Researcher: The target is a lactoylglutathione lyase family protein from Methanolobus, possibly a single domain of it. Its sequence is MATFVHIDIPTDNLERSKKFYSELFGWTFEKPFPDMEYYIFATKDLEGNEGIAGGMGNREEPGQSVTNFIEVPSLDEYIKKIKAAGGKVSEPMPVPGMGYLSMCEDTEGNGFGIWEGNPDAK

The starting binder is an 84-residue minibinder: MKEEEIRKIARKVASMIIRQAYLAYKKAKKENPNAKMYLKKRFYRKGGYSILEIEISLDGGKVVQLYRLVYSDEEEKLRVELRR

In silico complex, binder last:
């Protein structure tokens, strides 16, 4: 069973969006880039356990929407499964020391990412 | 591959790099509550290449990693490099 591991949320006003999510849902935000308007956010589930985290940054193009990332046990296996199920998927992009990423579209044209964590990625 | 598509892919790659750096930071903070994370992001063009650098510093500079997302105009291909 595979689930989301990261969510990118674009915004047109970073402080406004941060206030919205923090006050309504209790999300917490950190700004790891002193020279860049980008936040990492953390969530908790209703039991107080760590929830899905993500990033929040300025929208770079009209129509840029939320991007979900699903972690999978094998990128090569899931590339084949997604194609067979009628989706689209890019070739794996190695990220050395971290893993592999592919960009996908589901059968409805919704874009999403798949990620295989792999500390040996070359 | 069109320039717009390349930017979208590079953004997604950067997102996953930043996520992994943040996970490493959370682990470091459990051992040292004063641990800090800094990231620097720098874009430039050089000799037919577009380069996005992401520098990660943890634990006051004890851990430093440099990722370079390199796009080649000639090959029309994006790759990710880890430098030290």
């Amino acid at each position: 069973m595979a689930t989301f591991v990261h969510i990118d949320i674009p915004t047109d006003n970073l402080e406004r969006s941060k206030k919205f999510y923090s006050e309504l849902f209790g999300w917490t935000f950190e700004k790891p880039f002193p020279d860049m308007e980008y936040y990492i956010f953390a969530t908790k589930d209703l039991e107080g356990n760590e929830g899905i985290a993500g990033g929040m940054g300025n929208r770079e193009e009209p129509g840029q929407s939320v991007t979900n990332f699903i972690e999978v046990p094998s990128l090569d296996e899931y590339i084949k499964k997604i194609k067979a199920a009628g989706g689209k998927v890019s070739e794996p992009m190695p990220v050395p020391g971290m893993g592999y990423l592919s960009m996908c579209e589901d059968t409805e044209g919704n874009g999403f990412g798949i990620w295989e964590g792999n500390p040996d990625a070359k | 591959m069109k320039e717009e598509e390349i930017r979208k892919i590079a953004r997604k790659v950067a997102s996953m790099i930043i996520r992994q750096a943040y996970l490493a930071y959370k682990k470091a903070k459990k051992e040292n509550p004063n641990a800090k994370m800094y990231l620097k992001k720098r874009f430039y063009r050089k000799g037919g290449y577009s380069i996005l650098e992401i520098e990660i510093s943890l634990d006051g500079g004890k851990v430093v990693q440099l990722y370079r997302l390199v796009y080649s105009d000639e090959e029309e291909k994006l790759r990710v490099e880890l430098r030290r």

What is the site like?

Modeller: The target offers strands bearing hydrophobic residues such as F69, M93, V95 and M103, a loop around F33, and acidic side chains including D8, E60 and E61. The binder meets them with its first helix and several strands. Every structure and outcome here is a computed prediction, untested by experiment.

Researcher: What does I9M do to the binder?

Modeller: This mutant is predicted to bind more tightly and becomes the running best. In the first helix, isoleucine only grazes target M93, whereas methionine rests against both M93 and M103. Its longer, flexible chain probably reaches further into this hydrophobic patch.

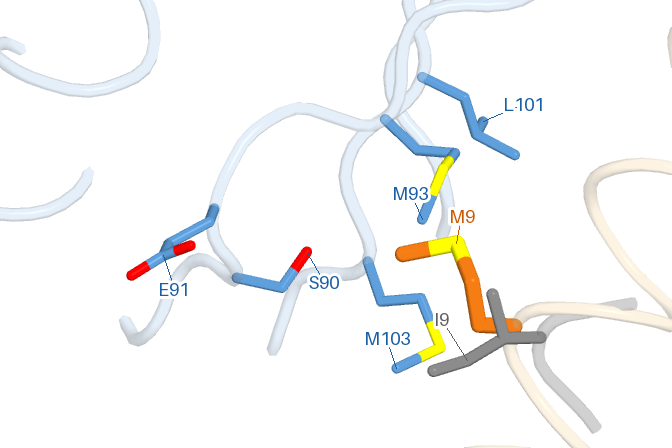
I9M near target M93 and M103, with the old side chain gray, the new one orange and target residues blue. The close-ups each come from a single predicted structure, whose polar contacts are dashed; some don't hold up in repeat predictions, and the text doesn't count them.

Researcher: And Y38F+L78M+V80Y?

Modeller: It is far less likely to bind, by the model, which cannot place it reliably. In the running best, binder strand residue Y38 touches target P34, while L78 and V80 in the fourth strand cover target M93, with V80 also meeting V95 and P96. Tyrosine may crowd that surface, but the mutations cannot be separated.

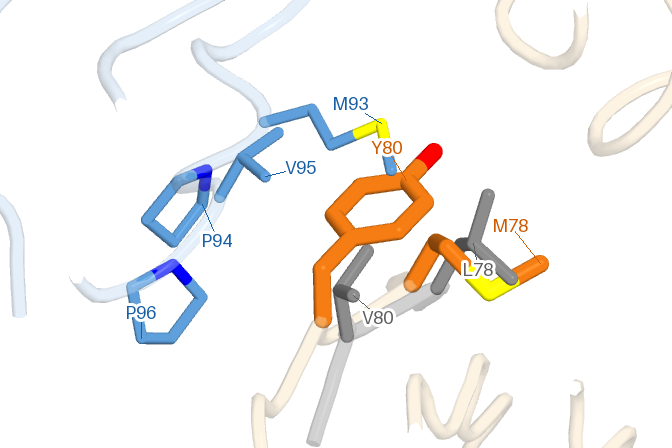
V80Y and L78M with target M93, V95 and P96.

Researcher: What about S15A?

Modeller: Predicted binding is about the same, so serine stays. This helix position gives up a hydrogen bond to target D8, and alanine only brushes D8 and F69. That bond appears dispensable.

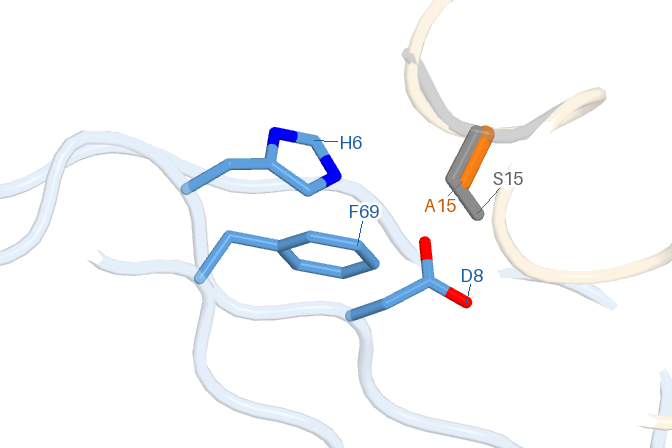
S15A with target H6, D8 and F69.

Researcher: How does R11N+Y25F+K40R fare?

Modeller: It is predicted to bind more weakly. In the helix, N11 touches target E60 but lacks arginine's salt bridge to E61, and F25 loses a faint contact with target E30. Strand residue R40 gains a salt bridge to target D35, while binder M9 slips off its methionine partners. The new charge pair evidently does not offset the rest.

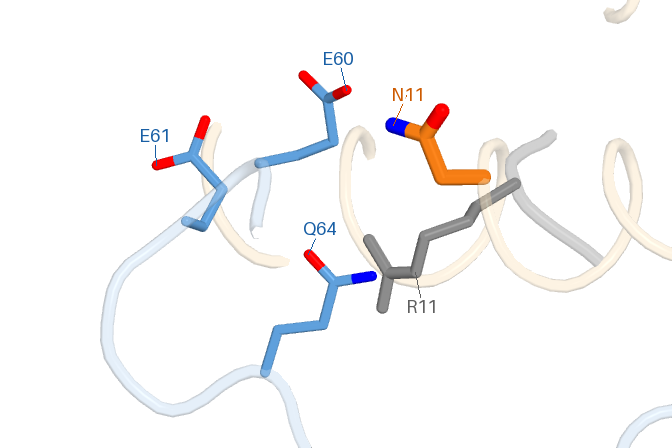
R11N with target E60, E61 and Q64.

Researcher: What happens with R19L+Q20N+Q65E?

Modeller: The model rates it much less likely to bind and finds no dependable arrangement. Beforehand, helix residue R19 lies against target V5 and H6, Q20 meets target M98 and W115, and strand residue Q65 skims M98. Shorter side chains or the altered charge could be responsible.

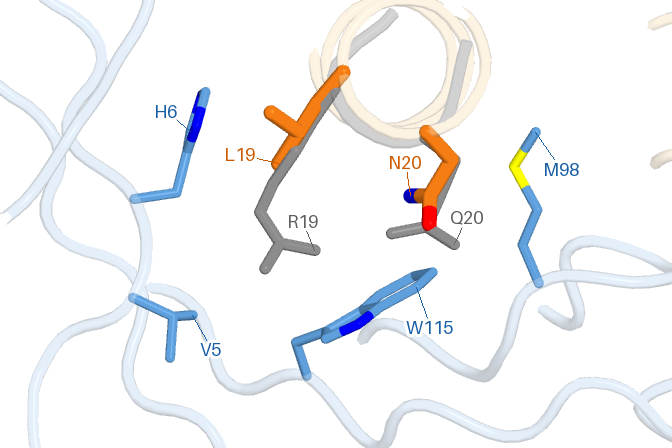
R19L and Q20N with target V5, H6, M98 and W115.

Researcher: And S15Y+K40P+Y67W?

Modeller: Binding is far less likely, by the model, and the pose is uncertain. Binder Y67, in the third strand, normally contacts target V95, P96 and M98 and hydrogen-bonds to the P96 backbone. Tryptophan lacks its hydroxyl, tyrosine adds bulk beside target D8, and proline can disrupt a strand even though K40 has no regular partner. Any of these could matter.

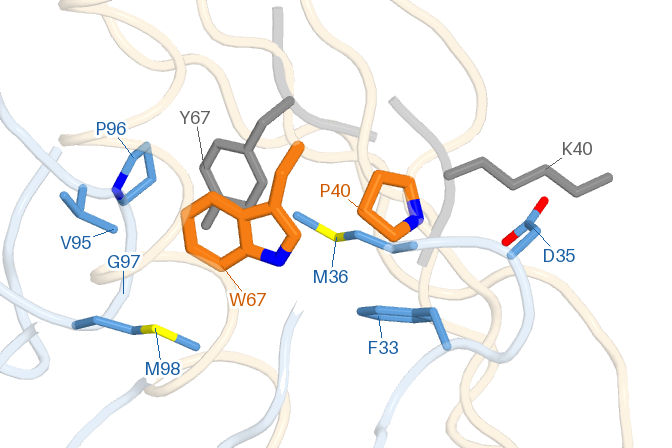
Y67W and K40P with target D35, V95, P96 and M98.

Researcher: What comes of R7G+I17A+L39I?

Modeller: Predicted binding is much weaker, with no trustworthy complex. In the running best, helix residue R7 grazes target E61, I17 sits against target V95 and M98, and strand residue L39 meets target F33. Alanine removes hydrophobic bulk and glycine can loosen a helix, though neither is tested alone.

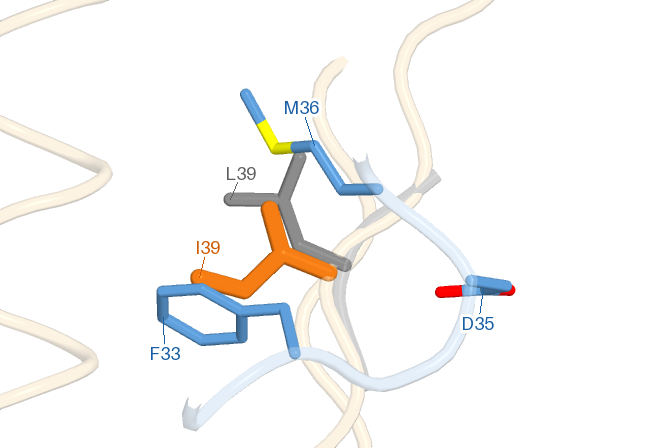
L39I, overlaid on the earlier design's pose, with target F33, D35 and M36.

Researcher: What about Y25F by itself?

Modeller: It is predicted to bind more weakly. Removing the hydroxyl from this helix residue ends its marginal contact with target E30, but so small a change does not fully explain the result.

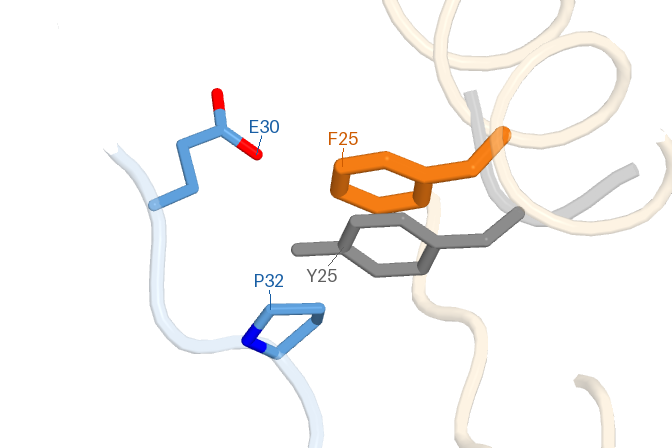
Y25F with target E30 and P32.

Researcher: And R19M+L39E+Y67F?

Modeller: By the model, this mutant is much less likely to bind, and its placement is unresolved. It replaces the arginine beside target V5 and H6, puts a charge where leucine meets target F33, and removes the hydroxyl from the tyrosine bonded to target P96. Each is a plausible cost.

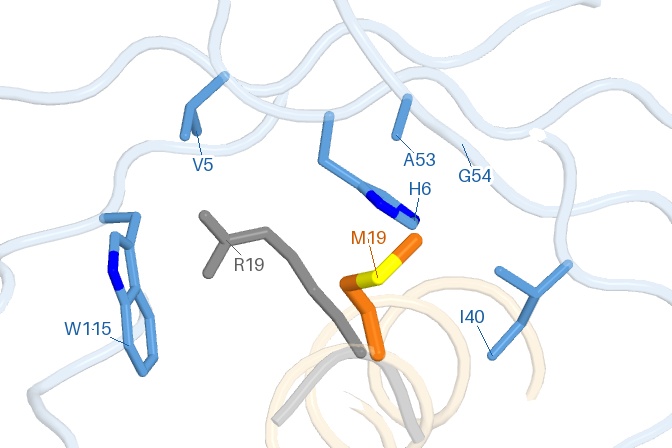
R19M with target V5, H6 and W115.

Researcher: How about Q20N+K36I+L39V?

Modeller: It is predicted to bind more tightly and is the new running best, keeping I9M. N20 retains target M98 but loses W115. In a binder loop, I36 meets target P34, where lysine has no consistent partner. V39 keeps target F33, adds M36 and forms a backbone hydrogen bond to D35. A closer fit along this target loop may explain the gain, though this mutant alone cannot assign credit.

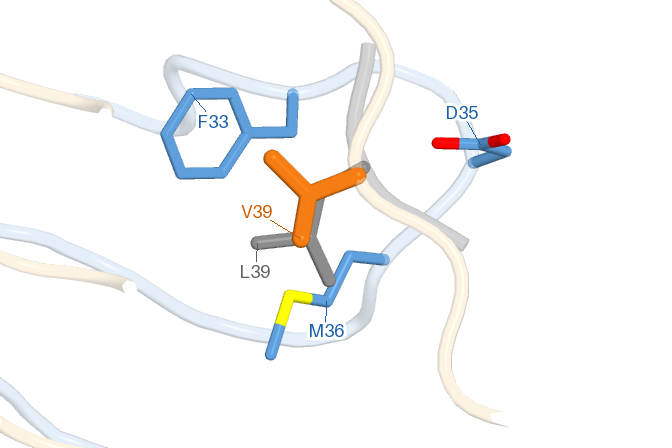
L39V with target F33, D35 and M36.

Researcher: What does K12A do?

Modeller: Predicted binding is essentially unchanged, and lysine is retained. Alanine at this helix position loses target T67 but still touches F69 and M103, while binder M9 gains target L101 and S102. The positive charge seems unnecessary.

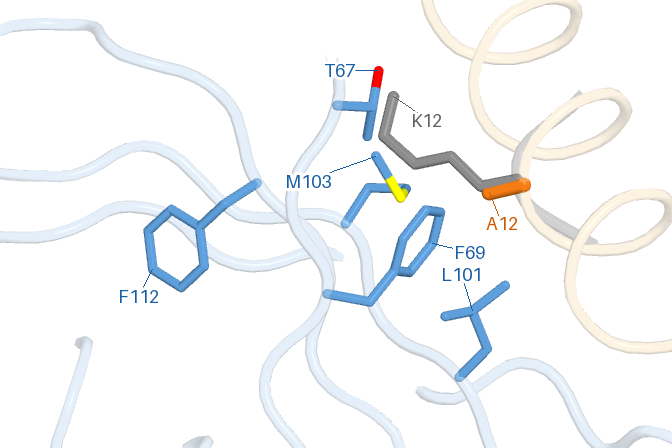
K12A with target T67, F69 and M103.

Researcher: And E5I+V13L+I18G?

Modeller: It is far less likely to bind, by the model, which settles on no convincing pose. All are helix positions: E5 skims target M103, V13 contacts L101, and I18 lies against target M36 and Y38. Glycine may weaken the helix and leave a gap, or leucine may crowd L101.

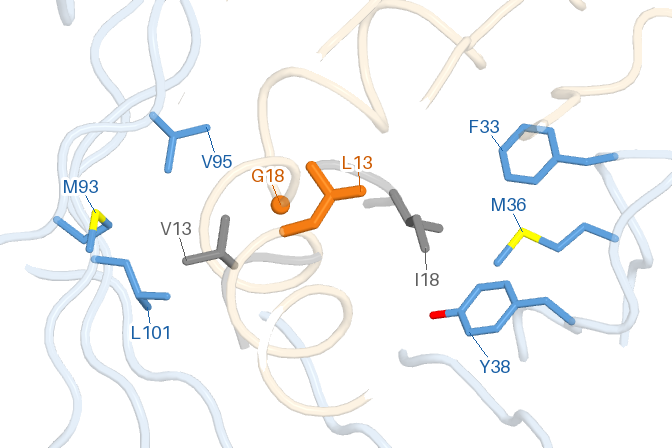
I18G and V13L, overlaid on the earlier design's pose, with target M36, Y38 and L101.

Researcher: What about R11L+S15Q+N20S?

Modeller: Weaker binding is predicted. Q15 preserves the hydrogen bond to target D8, and S20 still touches target M98. L11 keeps target E60 and Q64 but cannot form the salt bridge to E61. That loss also accompanies R11N, suggesting a role for the charge, although neither mutant isolates it.

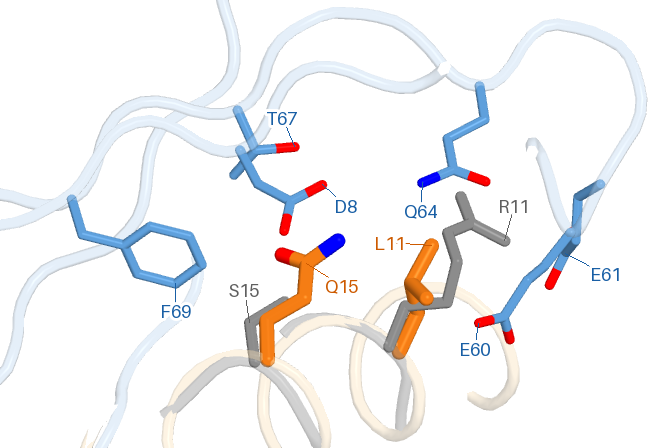
S15Q and R11L with target D8, E60, E61 and Q64.

Researcher: How does R7Y+I17F+V80A do?

Modeller: Predicted binding is far weaker, and no reliable complex emerges. Binder R7 by now forms a salt bridge with target E61, which tyrosine cannot. I17 and V80 both contact target V95, so enlarging one and shrinking the other may spoil the fit around that ridge.

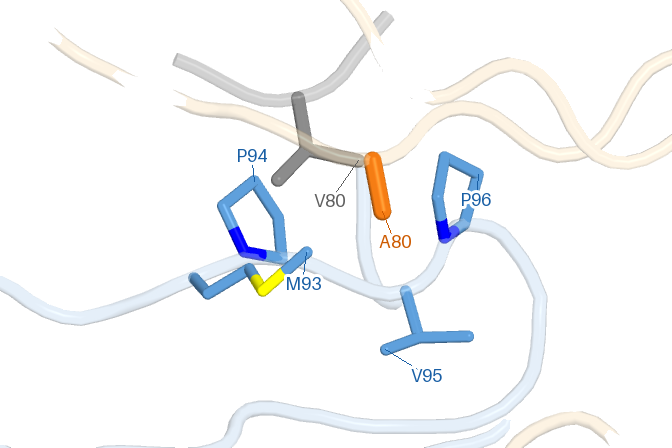
V80A with target M93, V95 and P96.

Researcher: And I18R+Y25L+M37F?

Modeller: It is about as likely to bind, by the model, and is not carried forward. Each replacement keeps its predecessor's partners: R18 meets target M36 and Y38, L25 meets P32, and strand residue F37 meets F33. Arginine's long carbon chain may stand in for isoleucine.

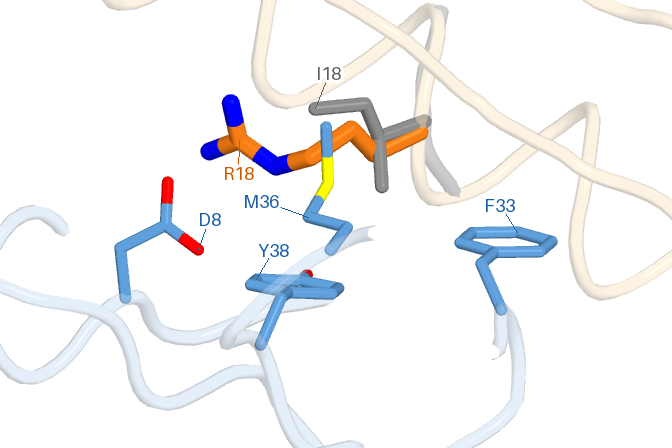
I18R with target F33, M36 and Y38.

Researcher: What about I18L?

Modeller: There is no real change in predicted binding, so isoleucine stays. Leucine covers target M36 and Y38 too, suggesting that exact shape matters little here.

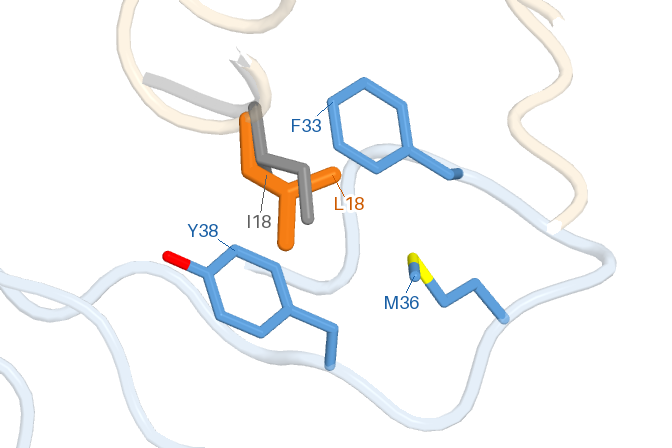
I18L with target F33, M36 and Y38.

Researcher: And V39L?

Modeller: Restoring leucine is predicted to weaken binding. It still touches target F33 and M36, but the backbone hydrogen bond to D35 disappears. This isolates a benefit of valine, whose compact shape may let the binder strand approach the target loop.

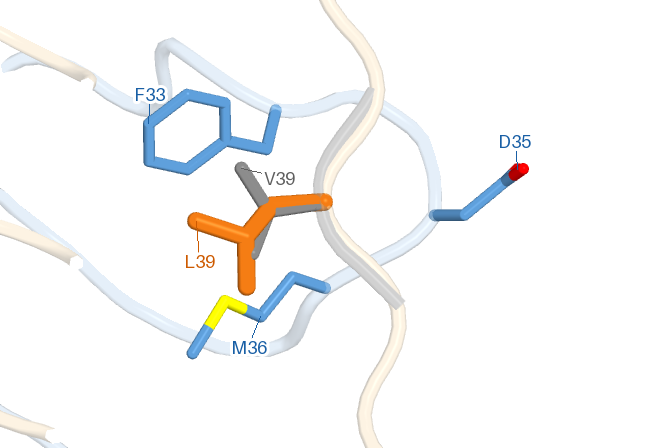
V39L with target F33, D35 and M36.

Researcher: What happens with M9G+I18V+Y25F?

Modeller: The mutant is less likely to bind, by the model. V18 keeps target M36 and Y38, and F25 keeps P32, but G9 loses M93 and only grazes M103. Emptying that patch is a likely cost, although Y25F is also unfavorable alone in an earlier design.

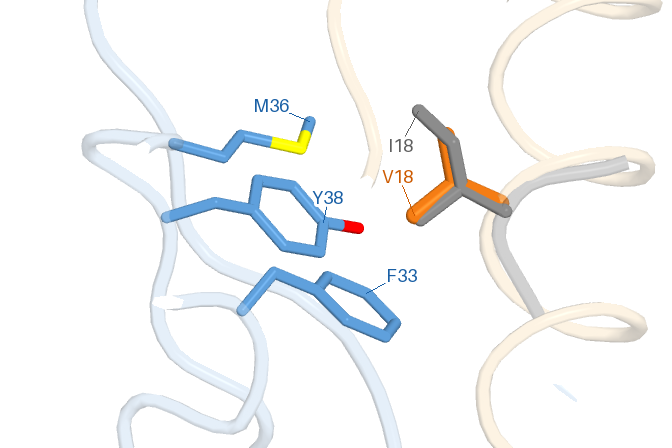
I18V with target F33, M36 and Y38.

Researcher: And V39A?

Modeller: It is predicted to bind more weakly. Alanine retains target F33 but loses M36 and the backbone bond to D35. With leucine also losing that bond, valine seems to offer enough bulk without crowding.

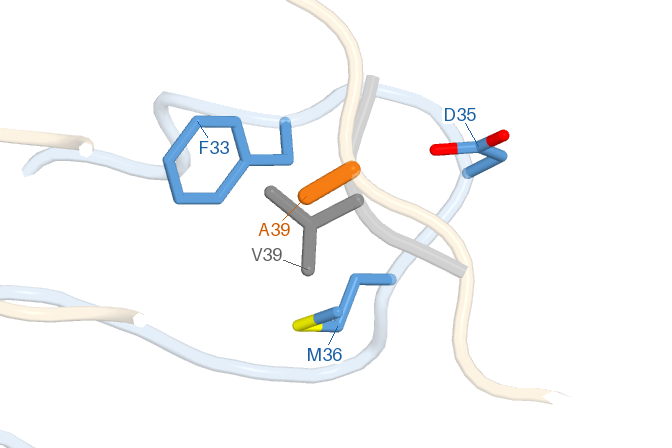
V39A with target F33, D35 and M36.

Researcher: Which design is best overall?

Modeller: The one carrying I9M+Q20N+K36I+L39V. It is predicted to bind much more tightly than the start, with a confidently modelled interface. Its sequence is MKEEEIRKMARKVASMIIRNAYLAYKKAKKENPNAIMYVKKRFYRKGGYSILEIEISLDGGKVVQLYRLVYSDEEEKLRVELRR

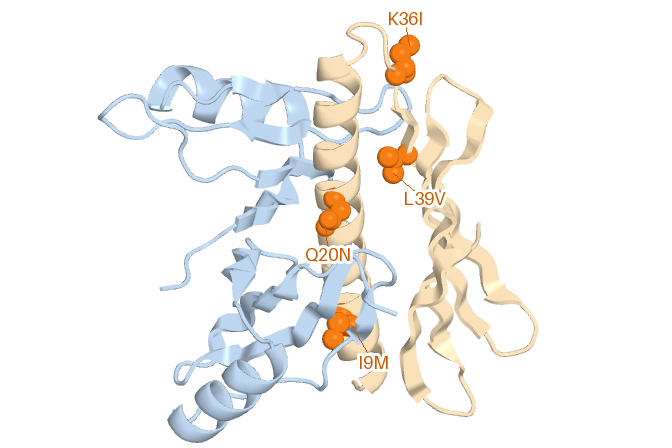
The final complex, with the target pale blue, the binder pale orange and side chains that differ from the start as orange spheres.

Researcher: So what does this target want from a binder?

Modeller: The predictions most clearly favor methionine at binder position 9, reaching target M93 and M103, and valine at 39, fitting target F33 and M36 with its backbone bonded to D35. Less certainly, they favor keeping binder I17, Y67, L78 and V80 around the target's M93 to M98 stretch, R7 and R11 beside target E61, and R19 against target V5 and H6. That evidence comes from combined mutations, as does the support for binder I36 and N20.

Binder positions 12 and 15 tolerate alanine, and 18 accepts leucine or, in one combination, arginine. The predictions argue against leucine or alanine at 39 and phenylalanine at 25. They also suggest avoiding glycine in the helix and proline in the contacting strand, since every mutant containing either fares worse.